# Nanobody side chains at the surface of RecX

The target was the regulatory protein RecX from unclassified Candidatus Saccharibacteria.

Target sequence: MKITSITPQQRTEGRYSVYVDGEFALGVGEDELVRLGLYTGQELTGDQLERARAEAEFSKAYQRVVNYISIRPRSEREITDYMRRKSYSVETARAVLDKVKRLQLVDDQAFARSWVEWRQSTTPRSRYQLQQELGQKGVDEETIEEALSGIDENEQVHVARALIDKKGHRYSSRQKLMSYLSRQGFTYDTIQKALDEEAE

Starting nanobody, numbered sequentially along the chain: QVQLQESGGGLVQAGGSLRLSCAASGSLSSFRLVGWYRQAPGKQRELVAHSFGNGATNYADSVKGRFTISRDNAKNTVYLQMNSLKPEDTAVYYCNAIKYLGFDGSIQYWGQGTQVTVSS

Computed backbone of the complex, before any changes:
């Protein structure tokens, strides 16, 4: 197979279209042309072309993932879901994820700790609710347990007490209110302390 | 409130080099992301380079391999080394810093810009 032309892309400055045997084969940046050693008239095997395509796909995916991370913190699952929506190959998605993890751009332990701090400073949650939220983000149970290790009983009593103040008037009995708080994931001891200290 | 101040712009011949600096009035380490954007006459502002606090970087395709972003946290300064400059690089270059607001988004800070002109 032979590279028949390398032409600038009209809509994307600094990017080039590489044509092999007269057909579009891959898009690359100027740095990638030099790094991959691509030139017009070059002979390529099928394996060399597939390697060049994989490297170009990886480079594009990595750039997009870094931009995605720049907007707000992301979990590993959010990154893999993003790459799936962009239709990158499984191999590219794994390679990009491994790189961003190695560089500590994505770190589920840091993500989980920041999530707990953010939640408890804005809309405080029970320990159970935090566990469920982090699970939905794809954080594993060991990492969740570590992030929640700093949630003590007194903090949870305070959270439950604030919820009672905000929503307690909706419930006609103590039993109904306790059932609601139990469904929100508070322990019986936490619920009892929150209701007893409010009476004080 | 953080202020960003760019310096190092000017006129340079094609193929030449230039180094931009961006001094921050606050701790640079408190930002998740710092970077450089540019705006040529009649065009929209575009990303040039990002630097994360841990040293990881990201570049626009048009500058990759020619430009290098770096940080000096001790001096609260971000640099953009621009090599092999082309007339197409002519623009006002803006320093940008981003601080996360938990999980709701980010706050951005912008410098006033510094002019880079590349003559052919």
């Amino acid at each position: 197979m032979k590279i028949t032309s390398i032409t600038p892309q009209q809509r994307t400055e600094g990017r080039y279209s590489v044509y092999v045997d007269g057909e579009f084969a891959l898009g690359v940046g100027e740095d990638e042309l030099v790094r991959l050693g691509l030139y017009t008239g070059q002979e390529l095997t099928g394996d060399q072309l597939e390697r060049a395509r994989a490297e170009a796909e990886f480079s594009k995916a990595y750039q997009r993932v870094v931009n995605y991370i720049s907007i707000r913190p992301r979990s590993e699952r959010e990154i893999t879901d993003y790459m799936r929506r962009k239709s990158y190959s499984v191999e590219t998605a794994r390679a990009v994820l491994d790189k961003v993890k190695r560089l500590q751009l994505v770190d589920d332990q840091a993500f989980a700790r920041s999530w707990v701090e953010w939640r408890q400073s804005t809309t405080p949650r029970s320990r159970y609710q935090l566990q469920q939220e982090l699970g939905q983000k794809g954080v594993d149970e060991e990492t969740i347990e570590e992030a929640l290790s700093g949630i003590d009983e007194n903090e949870q009593v305070h959270v439950a007490r604030a919820l009672i103040d905000k929503k307690g008037h909706r419930y006609s009995s103590r039993q109904k209110l306790m059932s609601y708080l139990s469904r929100q994931g508070f322990t019986y001891d936490t619920i009892q302390k929150a209701l007893d200290e409010e009476a004080e | 409130q953080v202020q960003l101040q760019e310096s190092g712009g000017g006129l340079v011949q094609a193929g030449g080099s230039l180094r931009l600096s961006c001094a921050a009035s606050g701790s640079l380490s408190s930002f998740r992301l710092v970077g450089w954007y540019r705006q040529a006459p009649g065009k929209q502002r575009e990303l040039v380079a990002h630097s994360f606090g841990n040293g990881a970087t990201n570049y626009a395709d048009s500058v990759k391999g020619r430009f290098t972003i770096s940080r000096d946290n001790a001096k609260n300064t971000v640099y953009l080394q621009m090599n092999s400059l082309k007339p197409e690089d002519t623009a006002v270059y803006y320093c940008n810093a981003i601080k996360y607001l938990g999980f709701d988004g980010s706050i951005q800070y912008w410098g006033q810009g510094t002019q880079v002109t590349v003559s052919s």

Every structure and binding outcome here was computed rather than measured.

## CDR3 and the target's tryptophans

The first round made the binder swaps Leu33→Ile + Phe103→Leu. In CDR1, Leu33 had rested on the target's Ser70, while Phe103 in CDR3 had packed against its Pro73, Phe111, Ser114, Trp115 and Trp118. With this pair, predicted binding got worse. Ile33 had no stable partner, and the new leucine missed the target's Phe111 and Ser114, perhaps covering that largely aromatic patch less well than a ring.

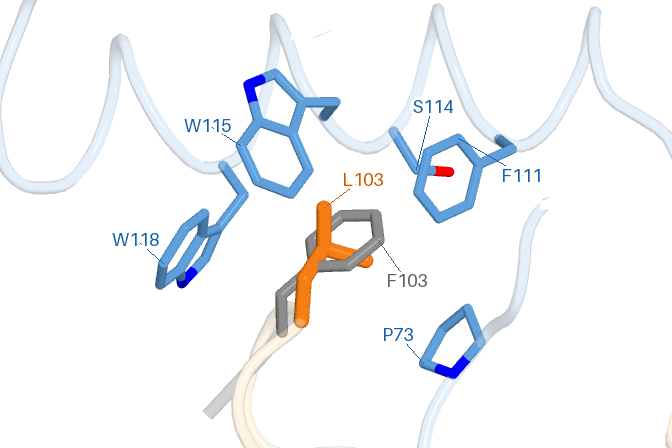
Phe103→Leu beside the target's Pro73, Phe111, Ser114, Trp115 and Trp118, with the old side chain gray, the new one orange and target residues blue. Dashes in these pictures mark polar contacts in a single prediction; the text follows the consensus of the predictions, so the two can differ.

Phe103→Gly + Asp104→Leu changed the same ring and its neighbor, which had leaned on the target's Trp118. The outcome was a large loss of predicted binding. Gly103 only grazed the target's Trp115. Leu104 reached both tryptophans, but a hydrophobic residue next door apparently could not replace the ring.

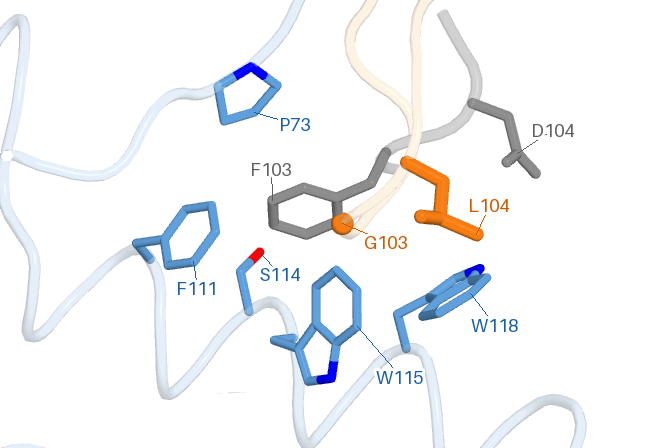
Phe103→Gly + Asp104→Leu with the target's Pro73, Phe111, Ser114, Trp115 and Trp118.

Asn54→Gly + Phe103→Gln paired the ring position with a CDR2 residue that had hydrogen-bonded to the backbone of the target's Leu103. The modelled interface was less stable than the baseline, the best design so far. The nanobody sat differently, with Gly54 bonding backbone to backbone with the target's Ile71 and Gln103 brushing its Arg64 and Asn67. A polar amide probably suited the aromatic patch poorly.

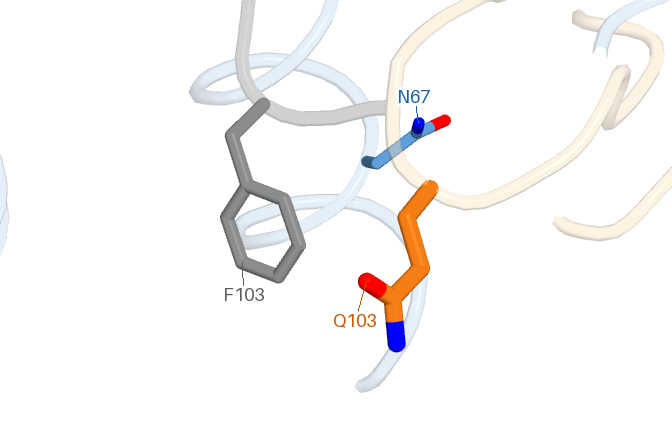
Phe103→Gln near the target's Asn67, with the old binder laid onto the new pose.

## CDR3 and the stretch from target Ile69 to Pro73

Tyr100→Gly + Gly102→Pro came next. Tyr100 had hydrogen-bonded to the backbone of the target's Ile69 and packed on its Arg72 and Pro73, while Gly102 had skimmed Pro73 and Trp118. Adding these swaps weakened predicted binding. Gly100 held nothing steadily. Pro102 met the target's Trp118 and binder Arg32 settled onto Arg72 and Pro73, seemingly too little to repay the loss of tyrosine's ring and hydroxyl.

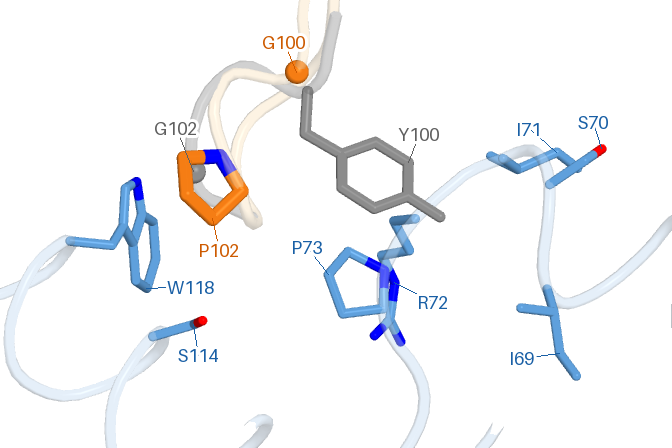
Tyr100→Gly + Gly102→Pro with the target's Ile69 through Pro73, Ser114 and Trp118.

Tyr59→His + Phe103→Leu combined the earlier leucine swap with a CDR2 position whose backbone had hydrogen-bonded to the target's Gln63. This variant was expected to bind much worse. His59 lost steady contact, and the leucine kept only the target's Trp115, although binder Ile98 gained Ser70. Thinner coverage of the aromatic patch likely contributed.

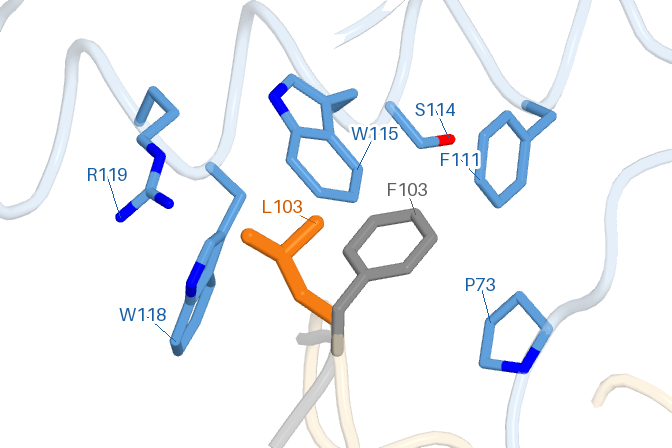
Phe103→Leu with the target's Pro73, Phe111, Ser114, Trp115, Trp118 and Arg119.

Tyr100→Phe + Phe103→Leu altered both CDR3 rings that had shared the target's Pro73. The pair came out far behind the baseline in the prediction. No reliable bound arrangement emerged, so there were no contacts to interpret. Losing the hydroxyl at one position and the ring at the other may have loosened two holds at once.

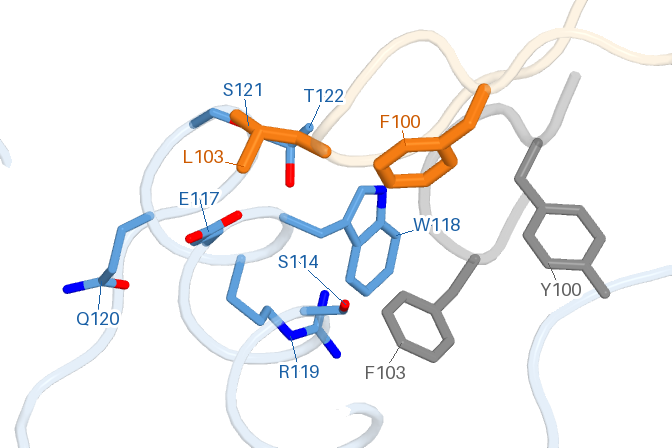
Tyr100→Phe + Phe103→Leu, laid onto the earlier design's pose, near the target's Ser114 and Glu117 through Thr122.

## CDR1, CDR2 and the flanks of CDR3

Arg32→Leu + Phe52→Glu replaced a CDR1 residue that had hydrogen-bonded to the backbone of the target's Leu105 and a CDR2 ring that had lain on its Val66, Ile69 and Leu105. Here predicted binding stayed about where it was, and the baseline was kept. Leu32 brushed the target's Ile69, Glu52 packed along its Leu103, Gln104 and Leu105, and binder Asn58 gained Tyr62. These contacts may have offset those lost.

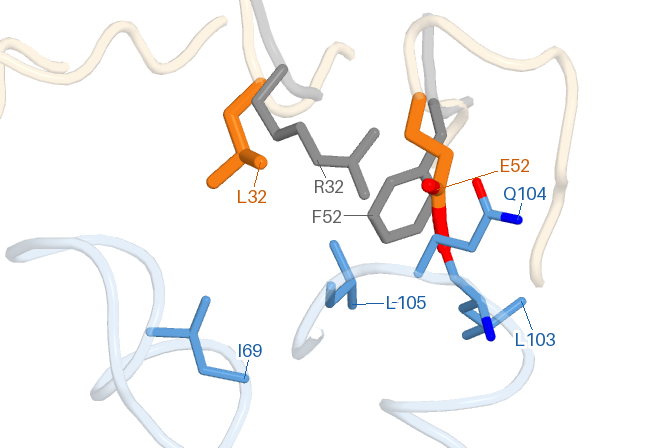
Arg32→Leu + Phe52→Glu with the target's Ile69, Leu103, Gln104 and Leu105, the old binder laid onto the new pose.

Gly105→Ala + Ser106→Phe enlarged two CDR3 residues that had only lightly touched the target's Ile71. The computed result was a large loss of binding. Neither replacement made steady contact. Such slight original contacts hardly explained the drop, but the loop may have needed glycine's flexibility or a small residue beside it.

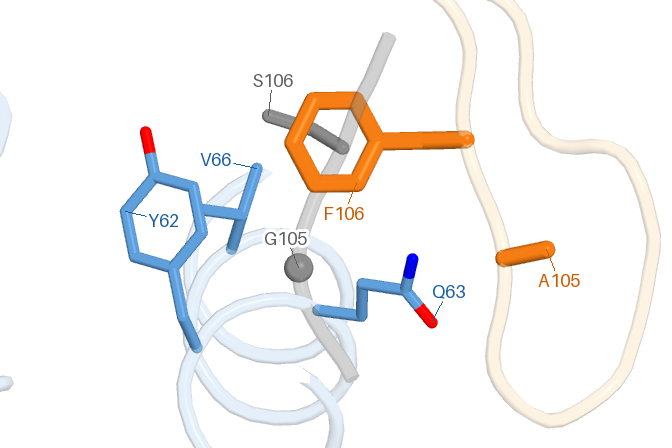
Gly105→Ala + Ser106→Phe with the target's Tyr62, Gln63 and Val66, the old binder laid onto the new pose.

Leu33→Ile + Leu101→Arg revisited the residue on the target's Ser70 and changed a CDR3 leucine that had grazed its Trp118. The interface was predicted to be more stable, and this design became the baseline. Neither new side chain touched the target steadily, so their contacts did not explain the gain. Arginine might suit an exposed position better than leucine, but neither swap was tried alone.

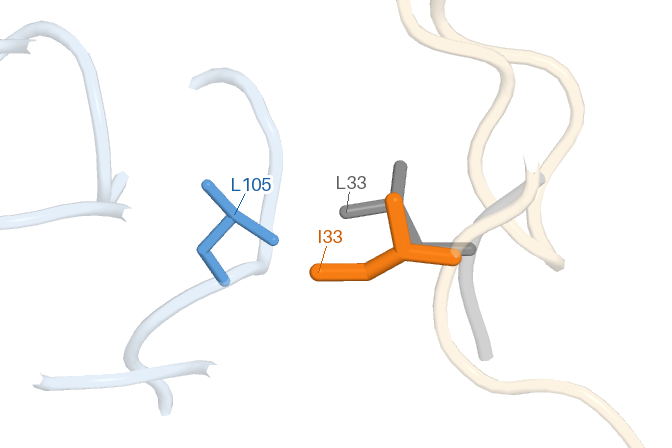
Leu33→Ile near the target's Leu105, with the old binder laid onto the new pose.

## CDR3 and its neighboring loops

With Ile33 and Arg101 carried forward, the next round tried Phe103→Leu + Gly105→Arg. The ring had kept all its partners, and the glycine had skimmed the target's Ile71 and Arg72. Adding the pair made predicted binding much weaker. The leucine missed the target's Phe111 and Trp118, while Arg105 still only brushed Ile71 and Arg72. Poorer packing and neighboring positive charges could both have contributed.

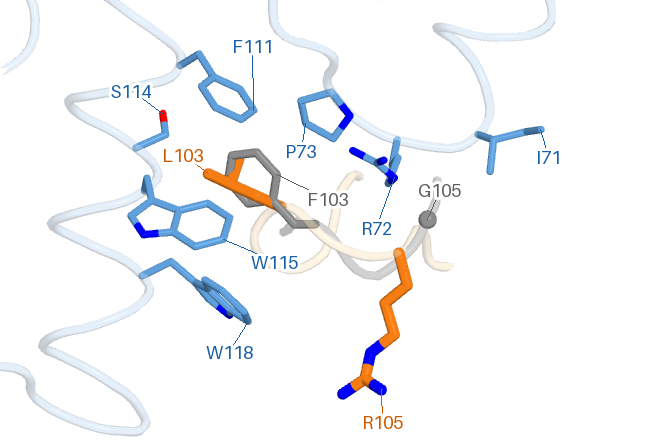
Phe103→Leu + Gly105→Arg with the target's Ile71 through Pro73, Phe111, Ser114, Trp115 and Trp118.

In the round with Tyr100→Leu + Asp104→Thr, the tyrosine had bonded to the target's Ile69 backbone and covered its Ser70, Arg72 and Pro73, while the aspartate had grazed Trp118. The binder was then expected to bind worse. Thr104 packed on the target's Trp118, but Leu100 kept only Pro73, and binder Arg32 lost the hydrogen bond it had been making to the target's Gln104 backbone. Leucine, shorter and lacking a hydroxyl, probably could not span tyrosine's site.

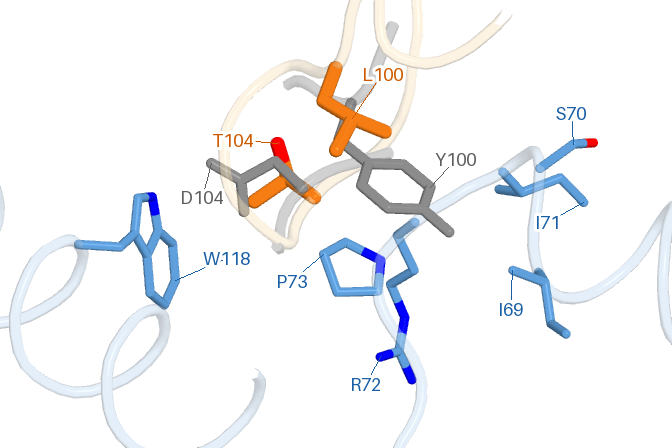
Tyr100→Leu + Asp104→Thr with the target's Ile69 through Pro73 and Trp118.

Arg32→Ser + Phe103→Ile changed that arginine, which had also packed on the target's Leu105, along with the ring on the aromatic patch. In the prediction, the variant fell far behind the baseline. It had no dependable pose from which to read contacts. Since Arg32 had been replaced earlier without net cost, the missing ring was the likelier cause, though this was not isolated.

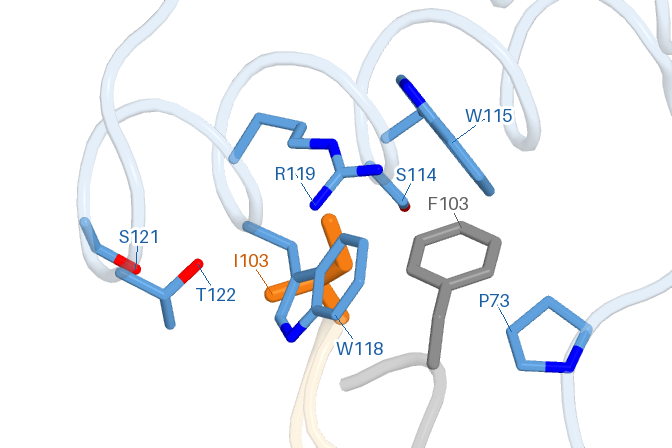
Phe103→Ile, laid onto the earlier design's pose, near target residues including Pro73, Trp115 and Trp118.

Ala56→Ile + Gly105→Val enlarged a CDR2 residue that had rested on the target's Leu103 and the glycine beside its Ile71 and Arg72. This time predicted binding got worse. Ile56 reached the target's Leu105 as well, and binder Asn58 and Asp61 gained contacts, but Val105 merely grazed Ile71 and binder Arg32 again lost its backbone bond. A branched side chain may have constrained CDR3 enough to outweigh the extra packing.

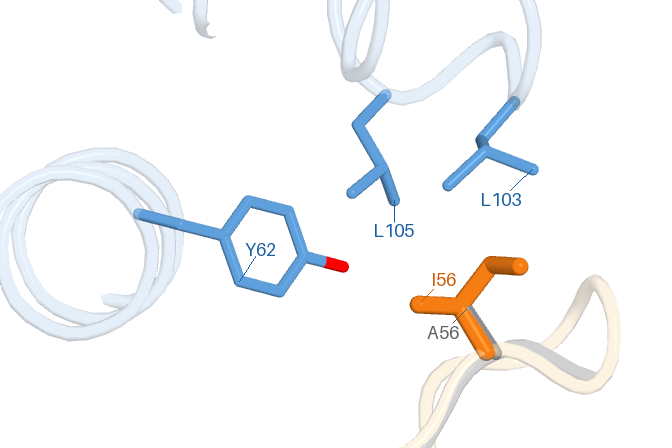
Ala56→Ile with the target's Tyr62, Leu103 and Leu105, the old binder laid onto the new pose.

Thr57→Ala + Phe103→Val joined a CDR2 position that had lacked a steady partner with the ring on the target's tryptophan patch. The outcome was a large computed loss of binding. Ala57 brushed the target's Leu103 and binder Ser106 bonded to its Ile71 backbone, but Val103 missed Pro73 and Phe111. Valine was presumably too short to fill the site.

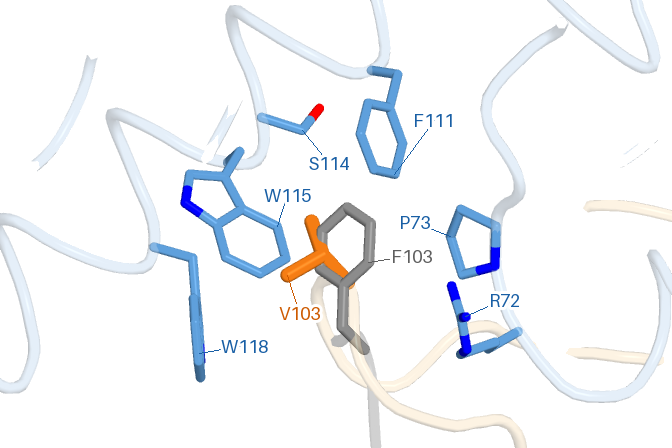
Phe103→Val with the target's Arg72, Pro73, Phe111, Ser114, Trp115 and Trp118.

## The surfaces around target Leu105 and Ile71

Ile33→Phe + Phe52→Leu put a ring in CDR1 and took one from CDR2. In the baseline, Ile33 had made no lasting contact and Phe52 had packed on the target's Leu105. The modelled interface was more stable, and both swaps entered the baseline. Phe33 and Leu52 both packed on that leucine, although binder Ala56 left the target's Leu103. The smaller residue at 52 may have made room for the ring, letting two loops bury one hydrophobic side chain.

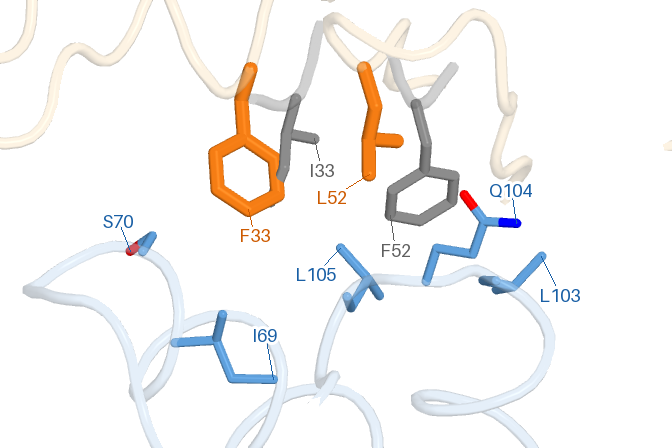
Ile33→Phe + Phe52→Leu with the target's Ile69, Ser70, Leu103, Gln104 and Leu105.

Tyr100→Gly + Gly105→Pro was built on that design. The tyrosine had bonded to the target's Ile69 backbone and covered Ser70 through Pro73, while the glycine had skimmed Ile71 and Arg72. These swaps made predicted binding much weaker. No trustworthy pose was found, perhaps because one swap stripped away a broad contact while the other stiffened the loop.

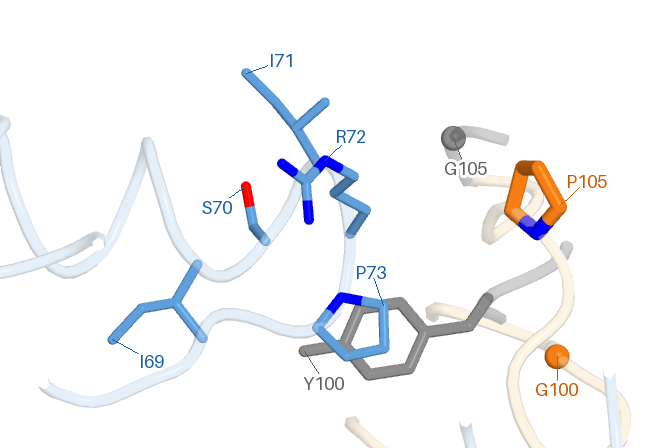
Tyr100→Gly + Gly105→Pro, laid onto the earlier design's pose, with the target's Ile69 through Pro73.

## The whole interface

The best design carried Leu33→Phe + Phe52→Leu + Leu101→Arg. It was predicted to bind far better than the starting nanobody, with a confidently modelled interface.

Final sequence: QVQLQESGGGLVQAGGSLRLSCAASGSLSSFRFVGWYRQAPGKQRELVAHSLGNGATNYADSVKGRFTISRDNAKNTVYLQMNSLKPEDTAVYYCNAIKYRGFDGSIQYWGQGTQVTVSS

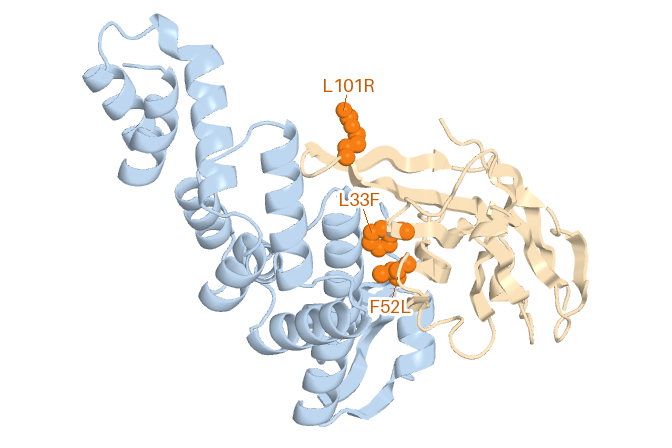
The final complex, with the target pale blue, the binder pale orange and side chains that differ from the start as orange spheres.

The predictions favored two aromatic anchors in CDR3. Binder Phe103 filled the target patch formed by Pro73, Phe111, Ser114, Trp115 and Trp118, while Tyr100 supplied a ring for the target's Ser70 through Pro73 and a hydrogen bond to its Ile69 backbone. They also favored hydrophobic packing on the target's Leu105, from phenylalanine at binder position 33 together with leucine at 52, and they accommodated arginine at 101. Around this core, binder Arg32 and Asn54 hydrogen-bonded to the target's Gln104, Asn58 to its Tyr62, and Ser106 to the backbone of its Ser70 and Ile71, while framework Lys43 formed a salt bridge with its Glu30.

The swaps to avoid, by these predictions, were smaller or non-aromatic residues at binder position 103, replacements for Tyr100, and any side chain in place of Gly105. Every variant with one of these fell behind, although each carried a second swap that may have shared the blame.